Scientist: The target is a bacterial catechol 2,3-dioxygenase, with this sequence: MILSHVSVGVGDVAAAVKFYDAVLATLSITRSHYEENVTASYGEALEFWVGTPCEGRPTAGNGVHVAFEAPDRKAVDEFYREALELGGRCAGKPGLRPEYSDSYYAAFVFDLDGNKIEAVAT

The starting minibinder is: GESLREKRRRVIRAIERVHRENIGKNYRRMFINIFRAEDEEGREAYSFVVLIRKLDGKFEVYSFFLTEDNLEEQLRKVEEFGKKVQ

Backbone model:
């Protein structure tokens, strides 16, 4: 894997942690580092980070998204349901994406700061 | 006085010095992620989160929390961090 890690900007770290702890747990992804009101990371290799940008305010980039691997389709469904329950917005309902491959099953949401995230099972 | 932004740069330079002096000895890669934060009085602060990839592939995280009033303490902590990764 060529990515060392990915970081997304959030405006309210406590709210983002509440969201990501629950949502990523549906994918069996656990928090790996935490500094209260500063930042959190997820994954055993500290792959995904949320925090307040060093400069300026957080912005989401149109056309940017982060895809998380899901262990099965049920996890994709739970990821989507938990995200919406916690204030995320739909960016694509759980379902097959035959335009990608025969087994590609994914859901897309925007987090509380408008960052687009995906869970995918293949 | 020295601005918080200049103090931030000094902490970065100190961490980079540790990297230059110790790369390849006990770790193979270092990354610095910087987050804006607030001190206990609500004033602007910065967290420096330093991720170390060890020679055995495991990760360690070190953090430094810079406020208007604690630059020298944080620089000392960076120096101690340098001794740990030798």
């Amino acid at each position: 894997m060529i990515l060392s890690h990915v970081s997304v900007g959030v405006g309210d770290v406590a709210a983002a942690v509440k969201f990501y702890d629950a949502v990523l747990a549906t994918l069996s992804i656990t928090r790996s580092h935490y500094e209260e009101n500063v930042t959190a990371s997820y994954g055993e290799a500290l792959e995904f980070w949320v925090g307040t940008p060093c400069e300026g305010r957080p912005t989401a980039g149109n056309g940017v998204h982060v895809a998380f691997e899901a262990p099965d389709r049920k996890a994709v469904d739970e990821f989507y349901r938990e995200a919406l329950e916690l204030g995320g917005r739909c960016a694509g309902k759980p379902g097959l994406r035959p335009e990608y491959s025969d087994s590609y099953y994914a859901a897309f949401v925007f987090d509380l700061d408008g960052n687009k995230i995906e869970a995918v099972a293949t | 006085g020295e601005s918080l932004r200049e103090k931030r740069r000094r902490v970065i330079r100190a961490i980079e010095r540790v990297h230059r002096e110790n790369i390849g000895k006990n770790y193979r890669r270092m990354f610095i992620n910087i987050f804006r934060a607030e001190d206990e009085e609500g004033r602007e602060a910065y967290s420096f989160v330093v991720l170390i990839r060890k020679l055995d592939g495991k990760f360690e995280v070190y953090s430094f929390f810079l406020t208007e009033d604690n630059l020298e303490e944080q620089l000392r902590k960076v120096e101690e961090f340098g001794k740990k990764v030798q």

Colleague: All structures and outcomes here are predictions, with no measured affinities behind them.

Scientist: The first variant carries F35Y and F48L. Binder F35 lies against target V38, T39, W49 and G51, while F48 makes no lasting contact. What happens?

Colleague: It ranks higher than the start and becomes the reference. Y35 keeps target T39 and G51 and gains a hydrogen bond to target S7, though its V38 and W49 contacts fade and binder R8 leaves target C54. The added hydroxyl plausibly helps, but F48L may contribute without touching the target.

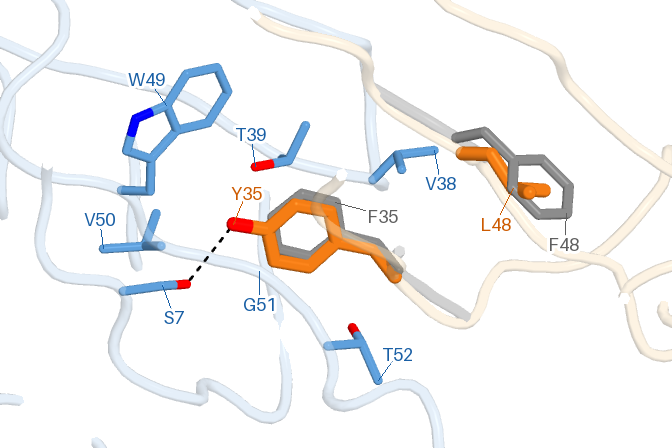
F35Y and F48L near target S7, T39, W49 and G51, with old side chains gray, new ones orange and target residues blue. Here and below, any dashes link polar atoms that lie close in one sampled model; the description keeps to bonds found in a majority of the models.

Scientist: What about I34L with R36K? Binder I34 touches target C54. R36 pairs backbones with target T52, rests against T52 and C54, and hydrogen-bonds to the P53 and G56 backbones.

Colleague: Predicted affinity decreases, so the reference stays. Both new residues touch target C54, and K36 keeps the backbone pairing, but the bonds to P53 and G56 disappear. Lysine may be a poor substitute for arginine's broad, hydrogen-bonding tip, although I34L could also cost something.

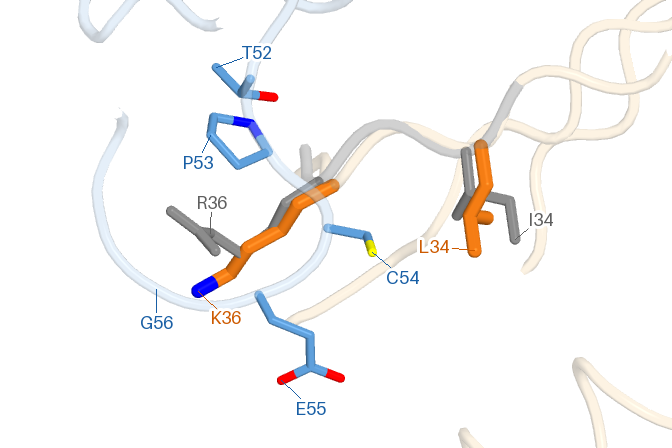
R36K and I34L beside the target stretch from T52 to G56.

Scientist: And R8F with F59W? Binder R8 forms a salt bridge with target E55, and F59 sits against target A45 and L46.

Colleague: Predicted binding is far weaker, and both edits are dropped. The binder has no reliable placement, so its new contacts are unknown. Phenylalanine cannot form the salt bridge and tryptophan may be too bulky, but neither explanation is isolated.

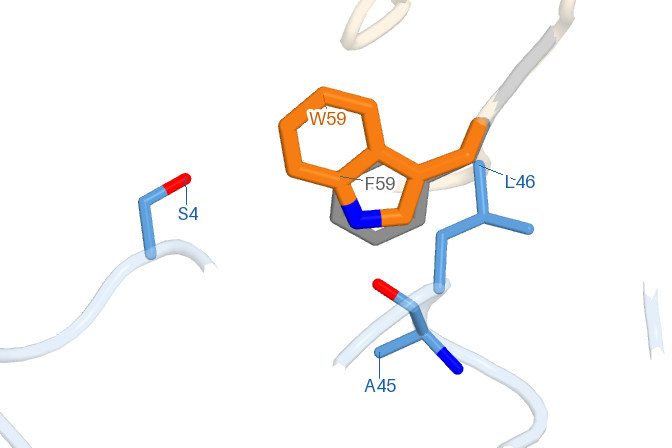
F59W near target S4, A45 and L46.

Scientist: How about R36M and F65S? Binder R36 holds the target's T52 to G56 loop, while F65 only grazes target V38.

Colleague: That variant ranks lower and is set aside. M36 retains the T52 backbone pairing and the C54 contact, but loses the bonds to target P53 and G56, as lysine did. S65 makes no lasting contact. Methionine's inability to donate side-chain hydrogen bonds may matter, as may the missing ring at 65.

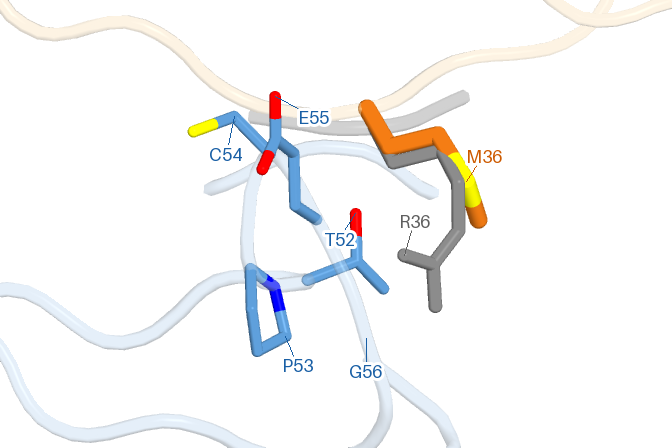
R36M beside target T52, P53, C54 and G56.

Scientist: Next come R8P and N33Q. Binder R8 pairs with target E55, and N33 hydrogen-bonds to target H5.

Colleague: Predicted affinity is lower, leaving the reference in place. Q33 keeps the H5 bond and also reaches target W49, but P8 loses the salt bridge. Proline can also distort the first helix, which makes it the likelier culprit.

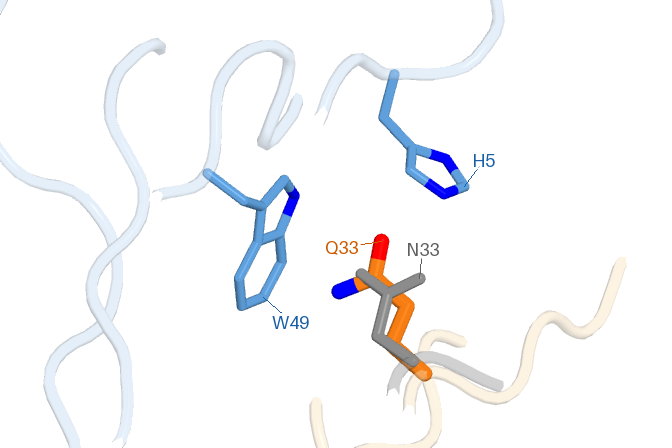
N33Q near target H5 and W49.

Scientist: What do Y46F and L51G do? Binder Y46 rests on target C54, and binder L51 on target L46.

Colleague: Predicted affinity increases, and this becomes the reference. F46 still meets target C54, so that contact needs no hydroxyl. Binder G51 only brushes target L46, but binder F31 now contacts target L46 and W49, and Y35 regains target V38. Removing the leucine may let the surfaces settle closer, though the edits' effects cannot be separated.

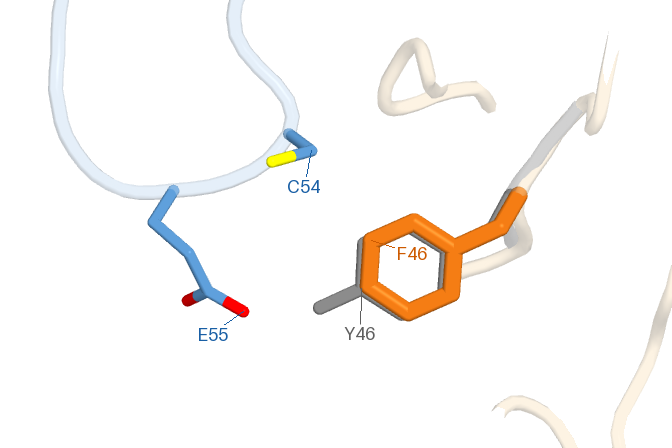
Y46F near target C54 and E55.

Scientist: Then A37F with S47Q? Binder A37 just skims target V38, and S47 hydrogen-bonds to target E35.

Colleague: Predicted binding is weaker, so neither is kept. Both larger residues touch target V38, and Q47 lies against E35 without the hydrogen bond. Binder S63 also loses its E35 bond, Y35 leaves V38, and R36 loses a backbone bond to target T52. The extra bulk probably pushes neighbouring contacts apart.

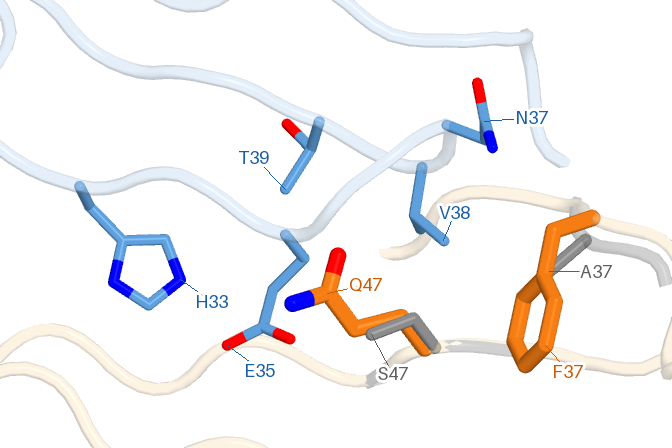
S47Q and A37F near target E35, V38 and T39.

Scientist: What about R8L and F59M, replacing the binder's salt bridge to target E55 and its ring against target A45 and L46?

Colleague: The variant ranks lower, and the reference stands. M59 covers the same target residues, whereas L8 has no lasting partner. That again suggests the charge at 8 matters, although methionine may also fit less snugly than the ring.

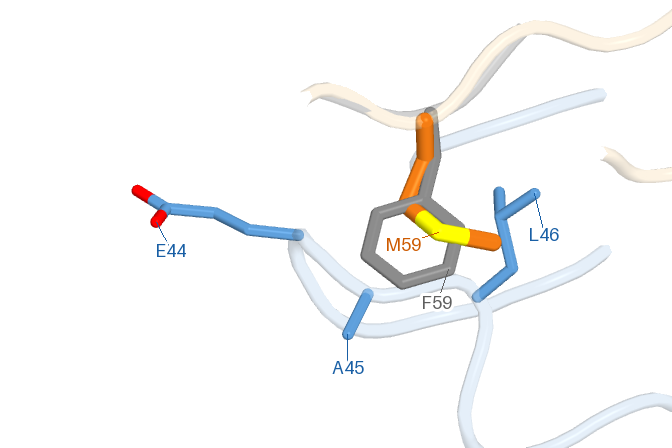
F59M near target E44, A45 and L46.

Scientist: And V49I with F65L? Binder V49 contacts target W49, and F65 lightly touches target V38.

Colleague: Predicted affinity is about the same, so the reference is unchanged. I49 keeps target W49 and adds T39, while L65 loses the faint contact. A slightly larger branched residue seems to fit at 49, and the ring at 65 looks dispensable, unless the effects cancel.

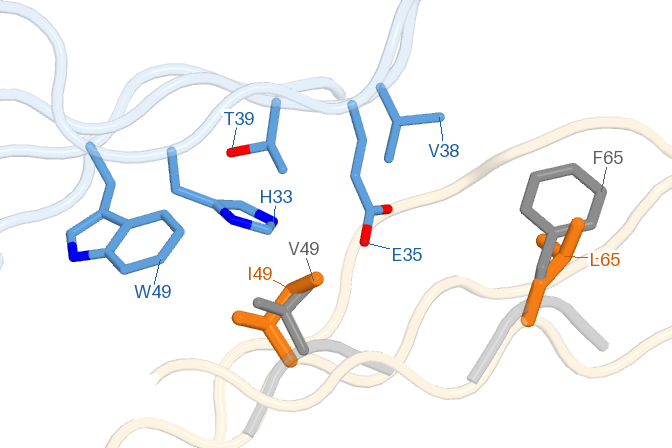
V49I and F65L near target V38, T39 and W49.

Scientist: How does A37L with F46M fare? Binder A37 is just within reach of target V38, and F46 lies on target C54.

Colleague: It ranks far lower and is discarded. L37 presses against V38, but M46 loses C54. Binder Y35 also leaves target W49, and R36 loses a backbone bond to target T52. That bond went with A37F too, suggesting that bulk at 37 disturbs the strand pairing. Losing the ring at 46 may compound it.

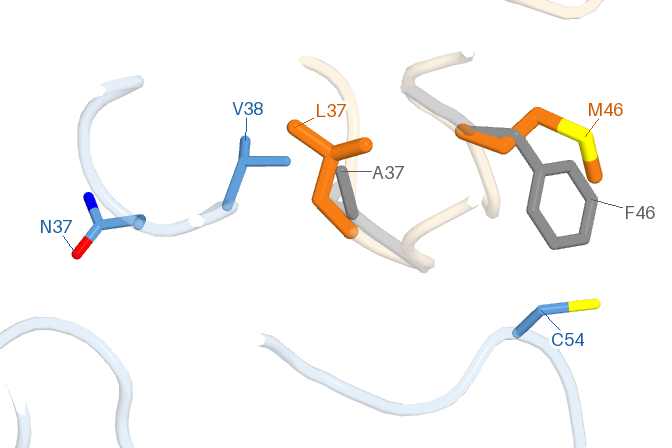
A37L and F46M near target N37, V38 and C54.

Scientist: What of R36S and F59L? In the reference, binder R36 pairs with target T52, touches C54 and bonds to the G56 backbone. F59 covers target A45 and L46.

Colleague: Predicted affinity drops, and the reference stays. S36 keeps the pairing and C54, and trades the G56 bond for bonds to target T52 and the P53 backbone. L59 retains its partners. Both residues are smaller and may cover less surface, but the contacts give no clear explanation.

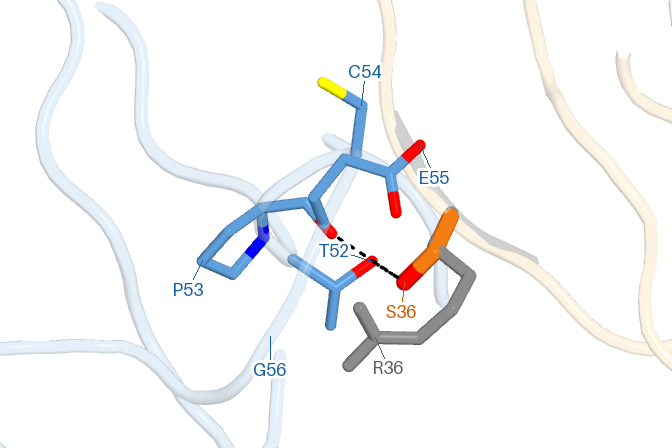
R36S beside target T52, P53, C54 and G56.

Scientist: Now V18F and G82M, in the binder's two helices. Neither original residue has a lasting target contact.

Colleague: The ranking is essentially unchanged, and they are not carried forward. Neither new side chain engages the target, so the added bulk appears to be tolerated without benefit.

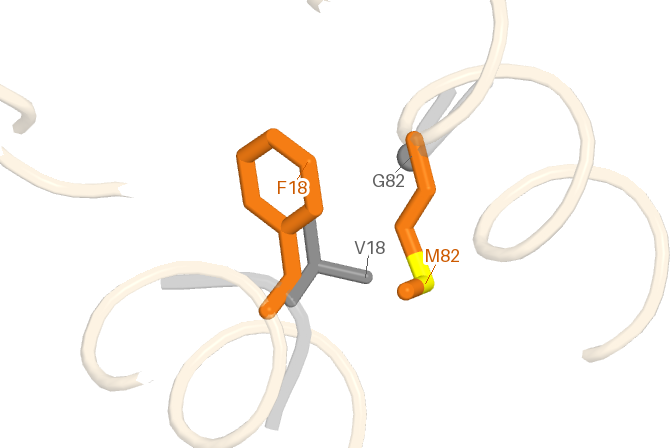
V18F and G82M, with no target residue close enough to show.

Scientist: What about N33H with I34L? Binder N33 bonds to target H5, and I34 touches target C54.

Colleague: Predicted binding is much weaker, so both are rejected. The binder's new histidine keeps the H5 bond and lies against target H5 and W49, and L34 keeps C54. However, binder R8 loses its salt bridge to target E55, and Y35 loses W49. The edits may shift this central strand, and I34L has now featured in two variants that rank lower.

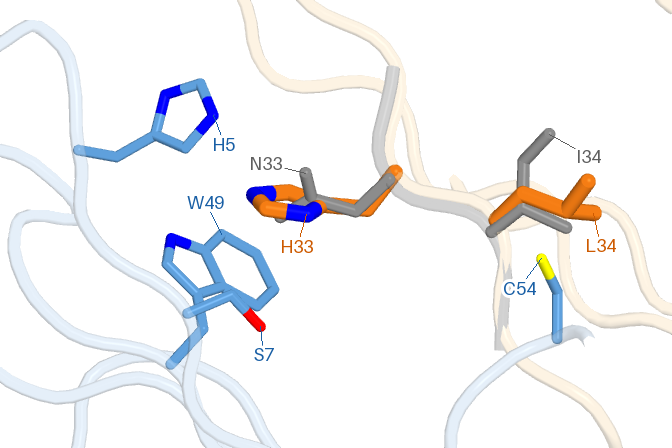
N33H and I34L near target H5, S7, W49 and C54.

Scientist: And H19N with E21R? Both positions are in the binder's first helix, with no persistent target contact.

Colleague: This variant ranks higher and takes over as the reference. Neither new residue engages the target, and binder R36 actually loses its bond to target G56, so that bond is evidently not essential. The contacts don't explain the gain. A change in the helix or in overall charge is possible.

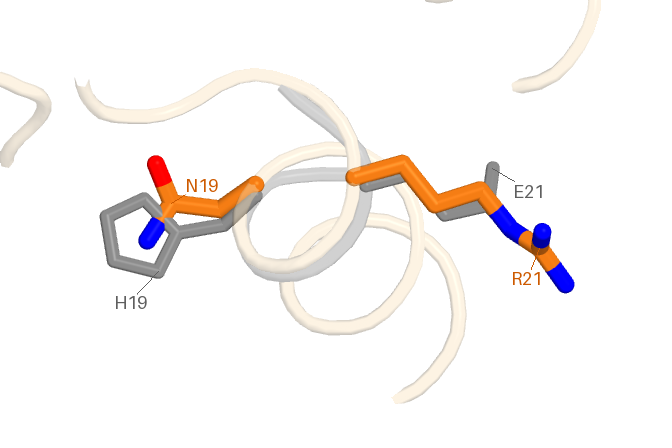
H19N and E21R, with no target residue near enough to draw.

Scientist: What happens with R8M and Y35F? Binder R8 pairs with target E55. Y35 bonds to target S7 and nestles against V38, T39, W49 and G51.

Colleague: Predicted affinity is lower, and the reference holds. M8 loses the salt bridge. F35 keeps target T39, W49 and G51 but loses S7 and V38, and binder N33 loses its bond to target H5. Binder R5 makes additional contact with E55, which apparently cannot offset the missing polar interactions.

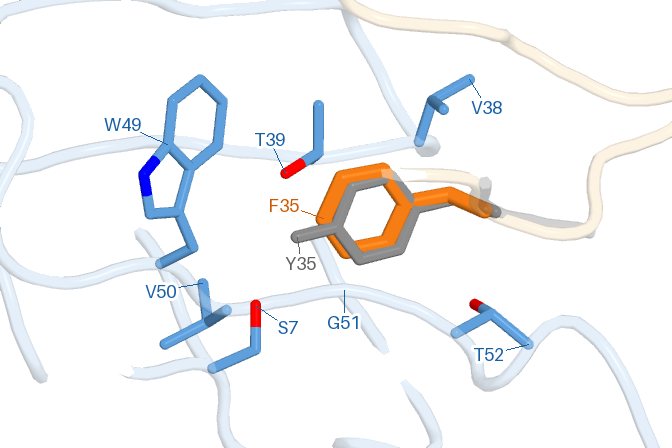
Y35F near target S7, V38, T39, W49 and G51.

Scientist: Suppose Y35F comes with V61Q instead. Binder Y35 has the same partners, and V61 touches target H33 and L46.

Colleague: It ranks lower too and is not kept. Q61 retains those contacts and bonds to the target S32 backbone. F35 again loses target S7 and V38, while binder N33 switches from target H5 to S7. Both reversions point toward the tyrosine hydroxyl helping to organise this polar patch, though neither tests it alone.

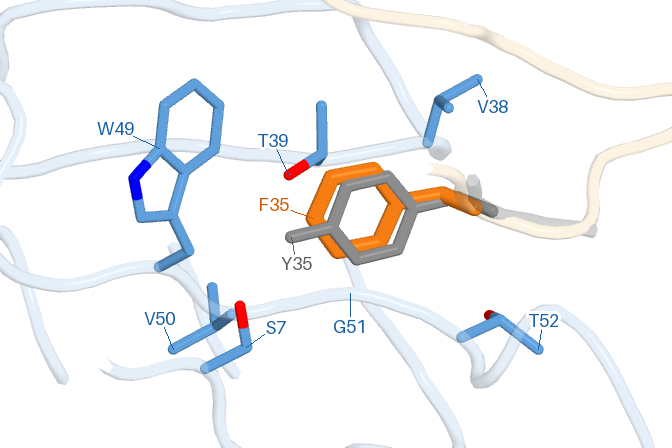
Y35F beside target S7, T39, W49 and G51.

Scientist: How about E41K and D56N, at binder loop positions without lasting target contacts?

Colleague: Predicted binding hardly changes, so the reference remains. Neither replacement engages the target. The binder becomes more positive to no benefit, which argues against overall charge alone explaining the gain from H19N and E21R.

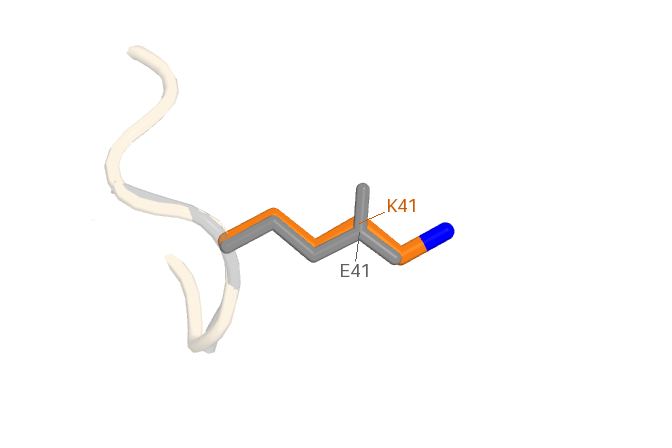
E41K, with no target residue close enough to show.

Scientist: And E41K with I23A? Binder I23 is another loop residue without a regular target partner.

Colleague: It ranks level with the reference and is not adopted. Neither new residue engages the target. Binder R36 regains its bond to target G56, again suggesting that this bond counts for little.

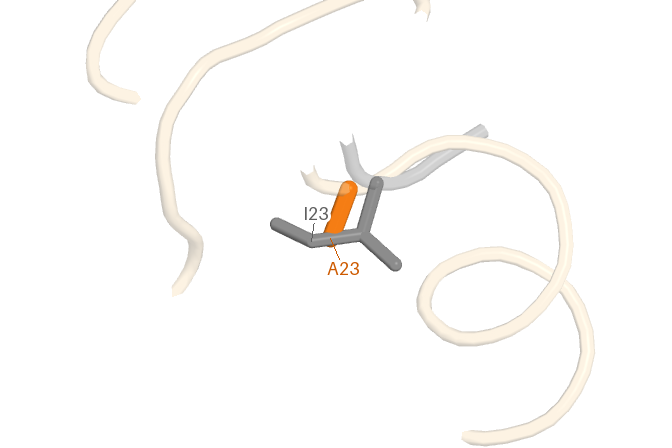
I23A, with no target residue near enough to draw.

Scientist: Which design is best overall?

Colleague: The one carrying F35Y, F48L, Y46F, L51G, H19N and E21R. It ranks far higher than the start, and its interface is predicted with confidence. Its sequence is: GESLREKRRRVIRAIERVNRRNIGKNYRRMFINIYRAEDEEGREAFSLVVGIRKLDGKFEVYSFFLTEDNLEEQLRKVEEFGKKVQ

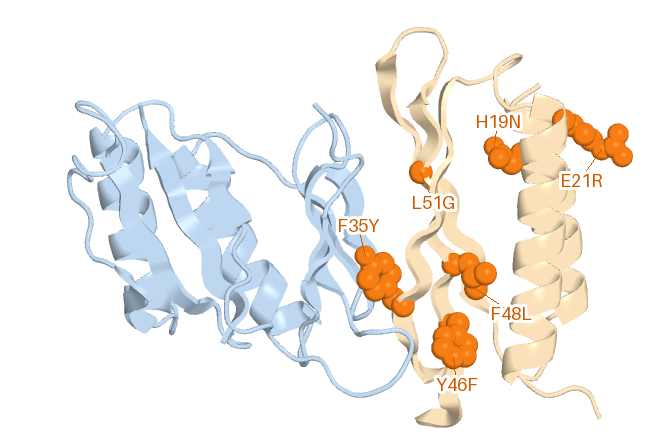
The whole final complex, with the target pale blue, the binder pale orange and side chains that differ from the start as orange spheres.

Scientist: So what does this target want from a binder?

Colleague: The predictions favor a strand that pairs with the target's T52 backbone through binder R36. Beside it, they favor tyrosine at 35, bonding to target S7 while its ring meets V38, T39, W49 and G51, and asparagine at 33, facing target H5. Arginines at binder 5 and 8 complement target E55, and small serines at 47 and 63 bond to target E35.

The remaining contacts are mostly nonpolar. Binder I34 and an aromatic ring at 46 cover target C54, and valine or isoleucine at 49 meets target W49. Binder F31, F59 and V61 gather around target L46, with glycine at 51 possibly making room.

Because edits come in pairs, individual roles remain inferences. Still, the predictions disfavor uncharged residues at binder 8, bulk at 37, glutamine at 47, losing the hydroxyl at 35, and the replacements tried at 33, 34, 36 and 59. A new contact is no sure gain, especially when it displaces those already holding the strand in place.